# Mutating a nanobody at its interface with a putative endopeptidase

The target is a putative endopeptidase from Streptomycetaceae.

Target sequence, possibly a single domain of the protein: MAPGLTSEAEAATHGTKALKIAASKKGSPYGYGAAGPSRFDCSGLTLYSYKRVGKKLPRTAAQQYNKTRHVSKGNRTRGDLVFFHSGRNVYHVGIYAGKGKIWHAPKRGTVVRLEKIWSKSVWYGRVR

Starting nanobody, numbered sequentially rather than by an antibody scheme: EVQLVESGGRLVRTGGSLRLSCAASGRTISTYDMGWFRQAPGKEREVVAAIEGTEGSTWHADFVKGRFTISRDNAKNTVYLQMNSLKPEDTAVYYCAAILGGNILGGGLLYWGQGTQVTVSS

This is the structural model for those sequences.
């Protein structure tokens, strides 16, 4: 076993676990204000997923952006949060699944699903 | 396009009650998601309550559950925040916010009022 993991290696471990949690909710319906276990809005899915691996996130997508370590597109990794924005306004969040895709709860009338990142106006945040 | 004007903020004693109003103009709010945020001195603005435009579902932050209630009167184009059992930590500027085609909890392009000051004395 490796003696002592760095905080970066530990962050990658809980990020990968949170991603698996989010993926396990595939097909769960969107629910306004919902944070699981059976229905989610966008920031409710991220909050639920990270809570199950021992990490707390604030309730809104914009607050989650402010509370995560901001990373560049080139340094993104699976489990990072992907924040969709217009100007300074964050309006949506998902969990990065690799290959330019996210797990997210898109909107009313839909389900938790895997989807390509559809906008260039995104920021990335890492849960510590 | 939509303009929001909050009113009703004032000084109240601990344990007191207060109702804030958010009058909207320029557009009817029946299809807008509406919310209340607050910002205490030295703190970040935080969401307090939200009401869904189309379905009317409400959400309240844990720190105000059982004490605050968001409601909407579409005939008056107004959103309210009923605040009961007020505590000194509820002291803040309260802001009304609106969004069309999104939800308050997901963020997005929000229209903001100017804010109304609520002060809760011990």
């Amino acid at each position: 076993m490796a003696p002592g993991l760095t905080s970066e290696a530990e962050a990658a471990t809980h990020g990968t676990k949170a991603l698996k949690i989010a993926a396990s909710k595939k097909g769960s319906p969107y629910g306004y204000g919902a944070a699981g276990p059976s229905r989610f809005d966008c920031s409710g899915l991220t909050l639920y997923s990270y809570k199950r691996v021992g990490k707390k996130l604030p309730r809104t997508a914009a607050q989650q952006y402010n509370k995560t370590r901001h990373v560049s597109k080139g340094n993104r990794t699976r489990g990072d949060l992907v924040f969709f924005h217009s100007g300074r306004n964050v309006y949506h969040v998902g969990i990065y699944a690799g290959k330019g895709k996210i797990w997210h709860a898109p909107k009313r009338g839909t389900v938790v699903r895997l989807e390509k990142i559809w906008s260039k106006s995104v920021w990335y945040g890492r849960v510590r | 396009e939509v303009q929001l004007v909050e009113s009703g903020g004032r000084l109240v004693r601990t344990g007191g009650s207060l109702r804030l109003s958010c009058a909207a103009s320029g557009r009817t709010i029946s299809t807008y998601d509406m919310g209340w945020f607050r910002q205490a001195p030295g703190k970040e603005r935080e969401v307090v309550a939200a009401i869904e435009g189309t379905e009317g579902s409400t959400w309240h932050a844990d720190f105000v559950k059982g004490r605050f209630t968001i409601s909407r009167d579409n005939a008056k184009n107004t959103v309210y925040l009923q605040m009961n059992s007020l505590k000194p930590e509820d002291t803040a500027v309260y802001y009304c916010a609106a969004i069309l085609g999104g939800n308050i909890l997901g963020g997005g392009l929000l229209y903001w009022g100017q804010g109304t000051q609520v002060t809760v004395s011990s």

All structures and binding changes here come from a model's predictions, and none is measured.

## Binder positions 52 and 106, in CDR2 and CDR3

The first trial makes the mutation p.Glu52Ile, after which the binder is predicted to hold the target more loosely than the starting design does. Binder Glu52 lies against target Tyr32 and forms a salt bridge with target Arg108. With isoleucine, the model finds no reliable arrangement of the complex. A hydrocarbon side chain cannot pair with arginine's positive charge, so losing the salt bridge is a plausible cause. The starting design remains the baseline, the best design so far and the one to which the next mutation is added.

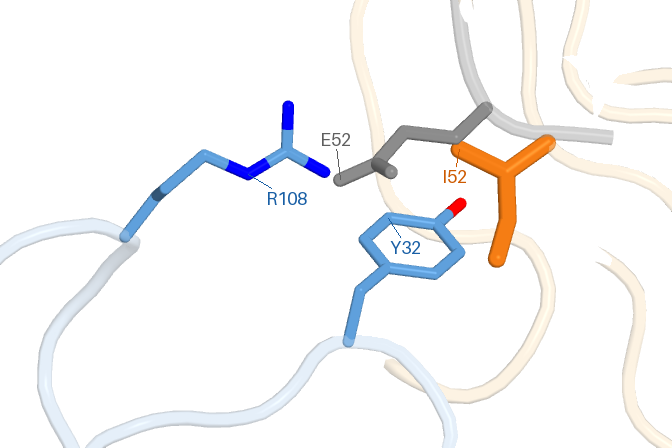
The site of p.Glu52Ile, with the old side chain in gray, the new one in orange, and target Tyr32 and Arg108 in blue. In every panel, a dashed line is a polar contact in that particular model; the text goes by what most predictions agree on, which may be fewer bonds.

For p.Gly106Arg, the model expects binding to rise. Binder Gly106 only grazes target Cys42, Ala61 and the strand from Val90 to His92. Arginine rests against target Cys42 and Tyr91, and hydrogen-bonds to His92 and to the backbones of Tyr91 and Pro106. Its own backbone pairs with those of target Ala61 and Ala62. Next door, binder Leu105 gives up its backbone bond to Ala61 and gains contact with target Tyr32.

A long side chain ending in several hydrogen-bond donors probably reaches polar groups that glycine leaves unused. The mutation joins the baseline.

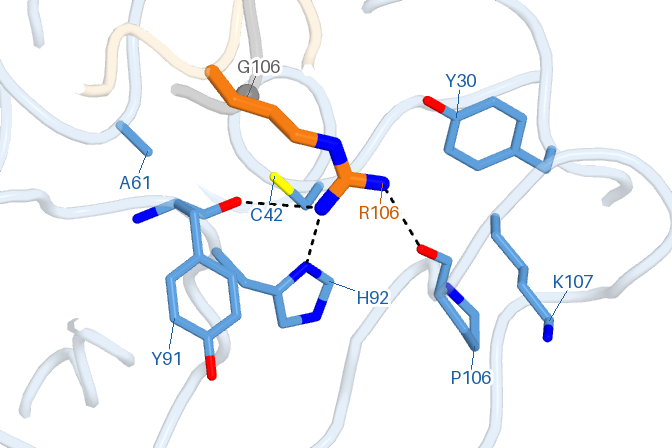
The mutation p.Gly106Arg among target Tyr30, Cys42, Ala61, Tyr91, His92, Pro106 and Lys107.

For the binder carrying p.Glu52Asp, predicted association is strongly disfavored relative to the baseline. No dependable complex emerges to show what becomes of the contacts with target Tyr32 and Arg108. Aspartate keeps the negative charge but is one methylene group shorter. Together with the isoleucine trial, this suggests that position 52 needs both charge and reach. Glu52 stays.

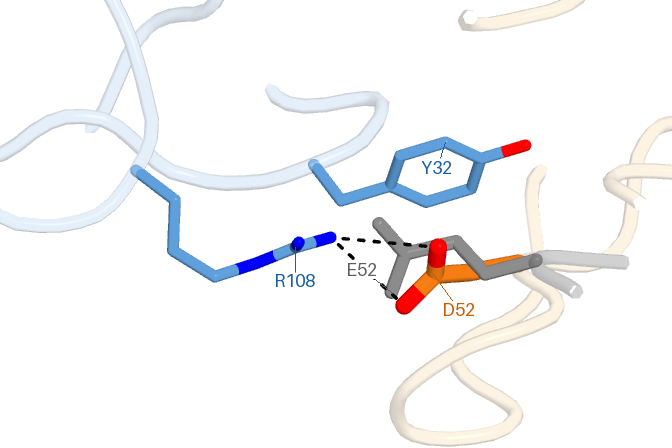
The mutation p.Glu52Asp beside target Tyr32 and Arg108.

## Binder residues around target Tyr32

After p.Trp59Pro, the modelled hold on the target is far looser than the baseline's. Binder Trp59, in CDR2, lies against target Tyr32, Gly33 and Arg59 and hydrogen-bonds to the Gly33 backbone. The proline variant cannot be placed on the target with confidence. Proline has neither the broad indole surface nor its hydrogen-bond donor, and it may also distort the binder's backbone. The trial cannot separate these effects, and tryptophan is retained.

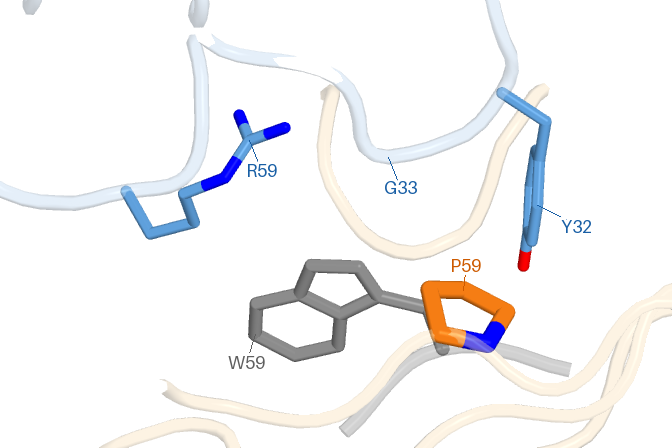
The p.Trp59Pro variant laid onto the earlier design's pose, with target Tyr32, Gly33 and Arg59.

For p.Leu105Ala, the model expects binding to fall sharply. Binder Leu105 contacts target Tyr32 and uses its backbone to hydrogen-bond to target Ser43, whereas the alanine variant has no well-defined binding mode. Alanine could in principle make the same backbone bond, so the likelier cause is the loss of nonpolar bulk. The mutation is discarded.

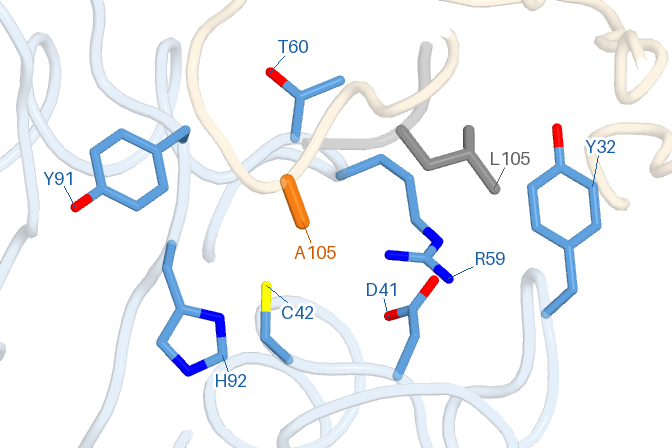
The p.Leu105Ala variant superimposed on the earlier design's pose, with target Tyr32, Asp41, Cys42, Arg59, Thr60, Tyr91 and His92.

With p.Ala50Trp, computed association is much less favorable than for the baseline. Binder Ala50, in CDR2, only brushes target Tyr32, and with tryptophan there the model cannot settle on a complex. A light contact does not necessarily mean there is room to fill: the large ring may crowd Tyr32 or nearby binder residues. Ala50 is kept.

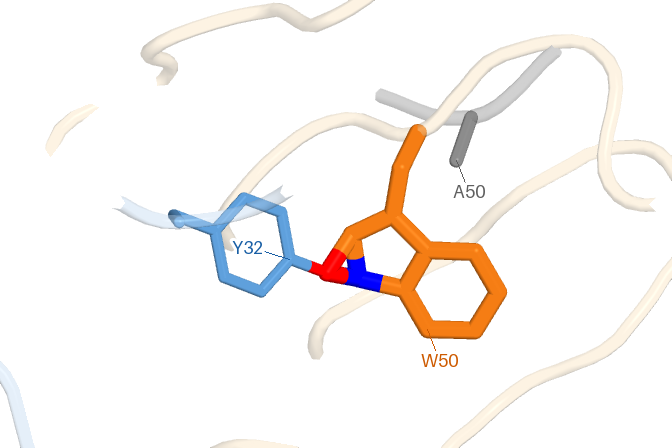
The mutation p.Ala50Trp next to target Tyr32.

## Binder positions 107 and 31, in CDR3 and CDR1

After p.Gly107Ala, the binder is predicted to hold on about as tightly as the baseline does. Glycine makes glancing contact with target Thr60, Ala62 and Val90, and alanine does the same with Ala62, Asn89 and Val90. The backbone bond to target Ala61 passes from binder Arg106 to Leu105. Binder Arg106 also gains a hydrogen bond to target Tyr30, while binder Asn103 loses its contact with target Tyr32. The loop seems to absorb the extra methyl group by trading contacts, and the mutation is not carried forward.

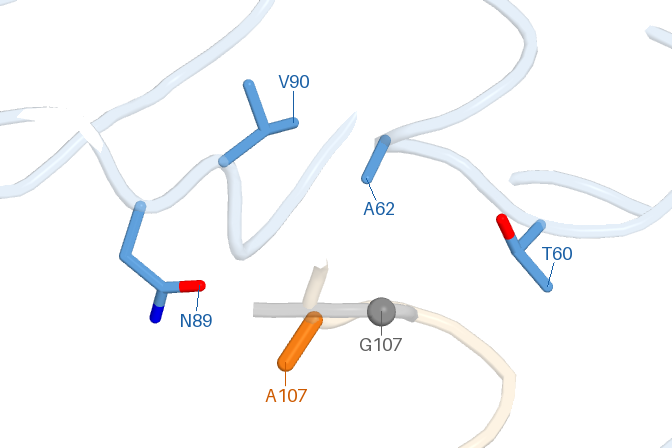
The mutation p.Gly107Ala with target Thr60, Ala62, Asn89 and Val90.

For p.Thr31Asp, the model expects binding to hold steady. Neither residue at binder position 31 makes a lasting contact with the target, which probably explains why the added charge matters little. Binder Leu105 regains its backbone bond to target Ala61, without evident benefit. The baseline keeps Thr31.

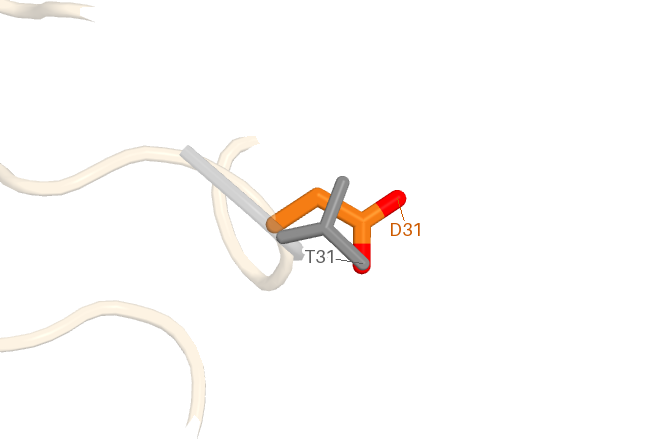
The site of p.Thr31Asp, with no target residue close enough to be drawn.

## Binder positions 105 and 33, near target Tyr32

For the binder carrying p.Leu105Phe, predicted association is strongly favored over the baseline. Where the baseline's leucine rests on target Tyr32, phenylalanine spans Tyr32, Gly33 and Arg59. It keeps the backbone bond to target Ser43 and makes one to target Ala61, which binder Arg106 relinquishes. In CDR1, binder Asp33 now touches target Tyr32 and hydrogen-bonds to it.

A flat, nonpolar ring is well suited to lying against a tyrosine, the exposed backbone at a glycine and the long side chain of an arginine. The gain plausibly reflects both this fit and the recruitment of Asp33. The baseline now carries Phe105 alongside Arg106.

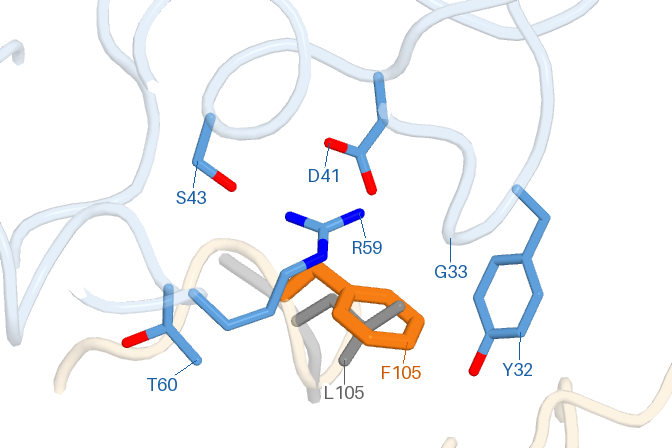
The mutation p.Leu105Phe among target Tyr32, Gly33, Asp41, Ser43, Arg59 and Thr60.

After p.Phe105Tyr, the binder's predicted grip is far weaker than the new baseline's. Phenylalanine's fit against target Tyr32, Gly33 and Arg59 gives way to a complex too uncertain to interpret. Tyrosine adds only a hydroxyl at the ring's tip, so the site may lack either the room or a suitably placed hydrogen-bond partner for it. Phe105 stays.

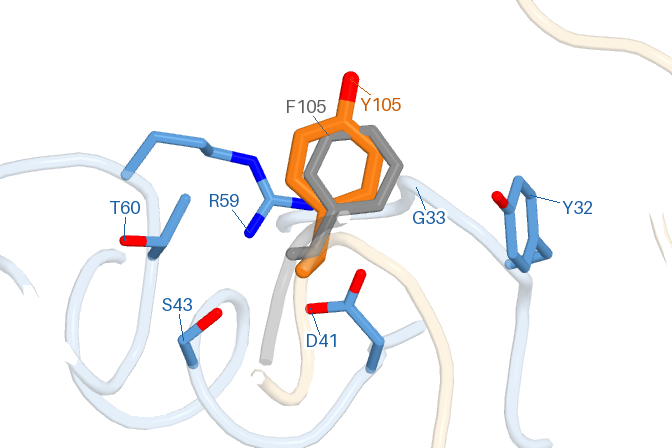
The mutation p.Phe105Tyr with target Tyr32, Gly33, Asp41, Ser43, Arg59 and Thr60.

For p.Phe105Asp, the model expects a steep fall in binding, and it offers no trustworthy placement of the binder. Although target Arg59 might seem a partner for a carboxylate, aspartate removes the ring that lies against it and brings negative charge near target Asp41. Lost packing and the cost of burying a charge are both likely contributors. The baseline is unchanged.

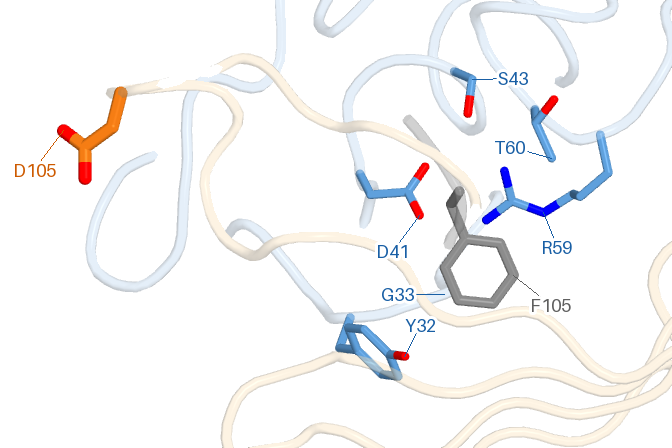
The p.Phe105Asp variant laid onto the earlier design's pose, with target Tyr32, Gly33, Asp41, Ser43, Arg59 and Thr60.

With p.Asp33Asn, modelled association is disfavored relative to the baseline. Binder Asp33 touches and hydrogen-bonds to target Tyr32, but asparagine keeps no consistent contact with the target. The two side chains are nearly the same size, which suggests that the charged carboxylate is the better acceptor for the tyrosine hydroxyl. Asp33 is retained.

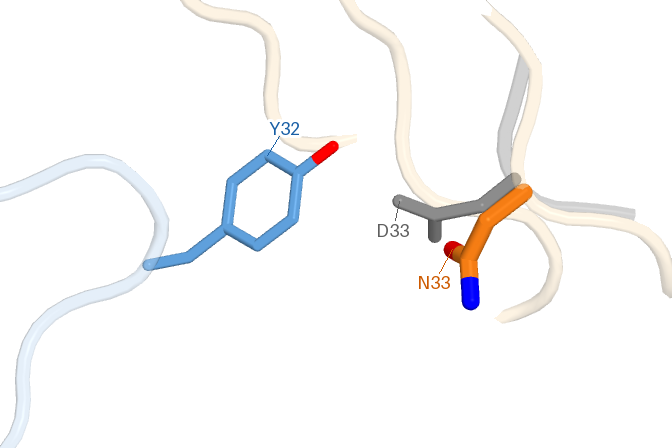
The mutation p.Asp33Asn beside target Tyr32.

After p.Phe105Trp, the binder is expected to hold the target much more loosely than the baseline does. Tryptophan preserves the contacts with target Tyr32, Gly33 and Arg59 and the backbone bonds to Ser43 and Ala61, and it also reaches Asp41. However, binder Arg106 loses its hydrogen bond to the backbone of target Pro106. The larger ring may displace its neighbor, though the contacts alone hardly account for so large a drop. The baseline keeps phenylalanine.

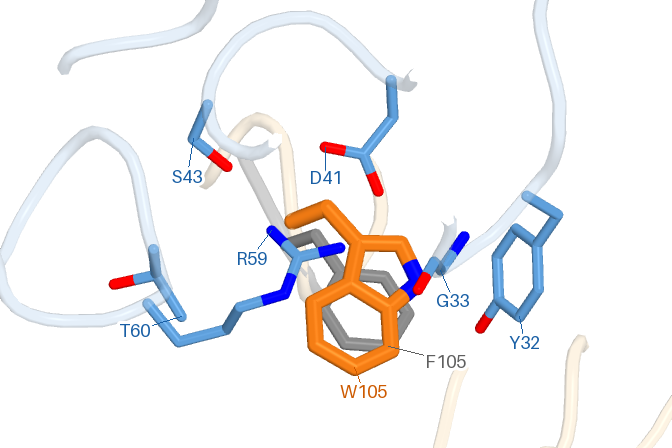
The mutation p.Phe105Trp among target Tyr32, Gly33, Asp41, Ser43, Arg59 and Thr60.

## Binder positions 110 and 103, in CDR3

For p.Leu110Thr, the model expects binding to strengthen. Neither leucine nor threonine at binder position 110 stays in contact with the target, so the contacts do not explain the result. A smaller, more polar, beta-branched residue might influence how CDR3 sits against the rest of the nanobody, but this is conjecture. Thr110 enters the baseline.

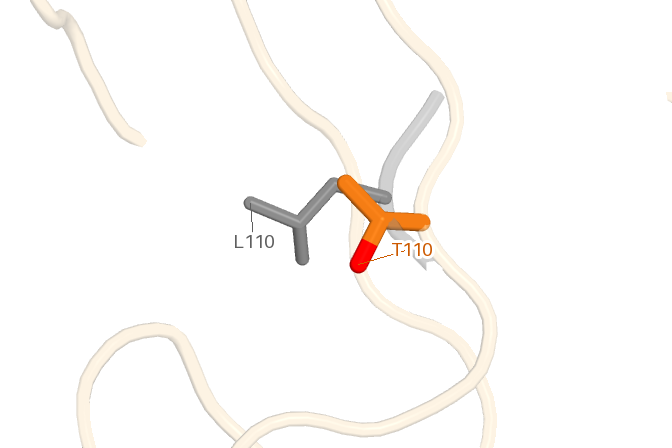
The site of p.Leu110Thr, where no target residue is near enough to appear.

For the binder carrying p.Asn103Tyr, computed association is heavily disfavored relative to the baseline. Both side chains lie against target Tyr32. The difference appears at binder Arg106, which gains contact with target Cys42 but loses its hydrogen bond to target His92. The bulkier residue may shift the loop and disturb the arginine, although this is at best a partial explanation. Asn103 stays.

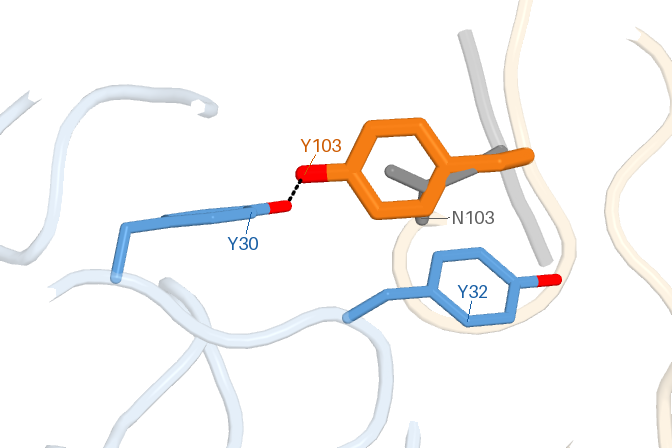
The mutation p.Asn103Tyr with target Tyr30 and Tyr32.

## The interface as a whole

The best design combines p.Gly106Arg, p.Leu105Phe and p.Leu110Thr. It is predicted to bind far better than the starting nanobody, and its interface is modelled with confidence.

Final sequence: EVQLVESGGRLVRTGGSLRLSCAASGRTISTYDMGWFRQAPGKEREVVAAIEGTEGSTWHADFVKGRFTISRDNAKNTVYLQMNSLKPEDTAVYYCAAILGGNIFRGGLTYWGQGTQVTVSS

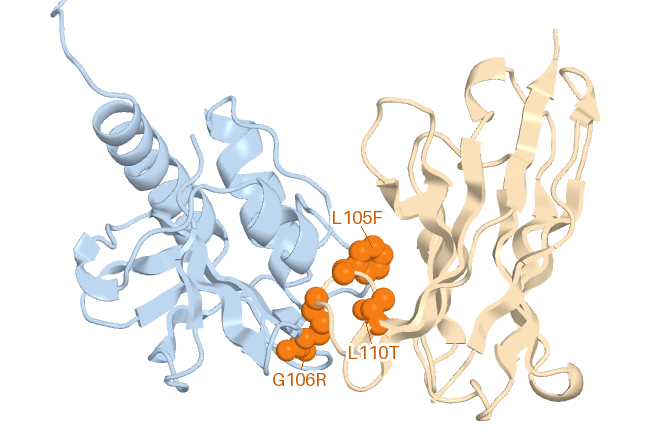
The final complex, with the target in pale blue, the binder in pale orange, and the side chains that differ from the start as orange spheres.

The predictions favor a binder anchored by CDR3 positions 105 and 106. At 105 they prefer phenylalanine, which in the final complex lies against target Tyr32, Gly33, Asp41 and Arg59 while its backbone bonds to Ser43 and Ala61. Leucine serves less well, and alanine, aspartate, tyrosine and tryptophan all carry large predicted penalties. At 106 they prefer arginine to glycine, with hydrogen bonds to target His92 and the backbones of Tyr91 and Pro106. Binder Gly108 adds a backbone pairing with target Val90.

Around target Tyr32, the model favors Asp33 of the binder as a hydrogen-bond partner, a small residue at 50 and the compact Asn103. It also favors binder Glu52, long enough to form a salt bridge with target Arg108, and binder Trp59 against target Gly33. Away from the target, threonine is preferred to leucine at binder position 110 for reasons that remain unclear, while alanine at 107 and aspartate at 31 make little predicted difference.

The changes to avoid in the binder, on these predictions, are removing the charge at 33 or 52, shortening 52, placing proline at 59, adding a large ring at 50 or 103, and altering the size or polarity of the ring at 105.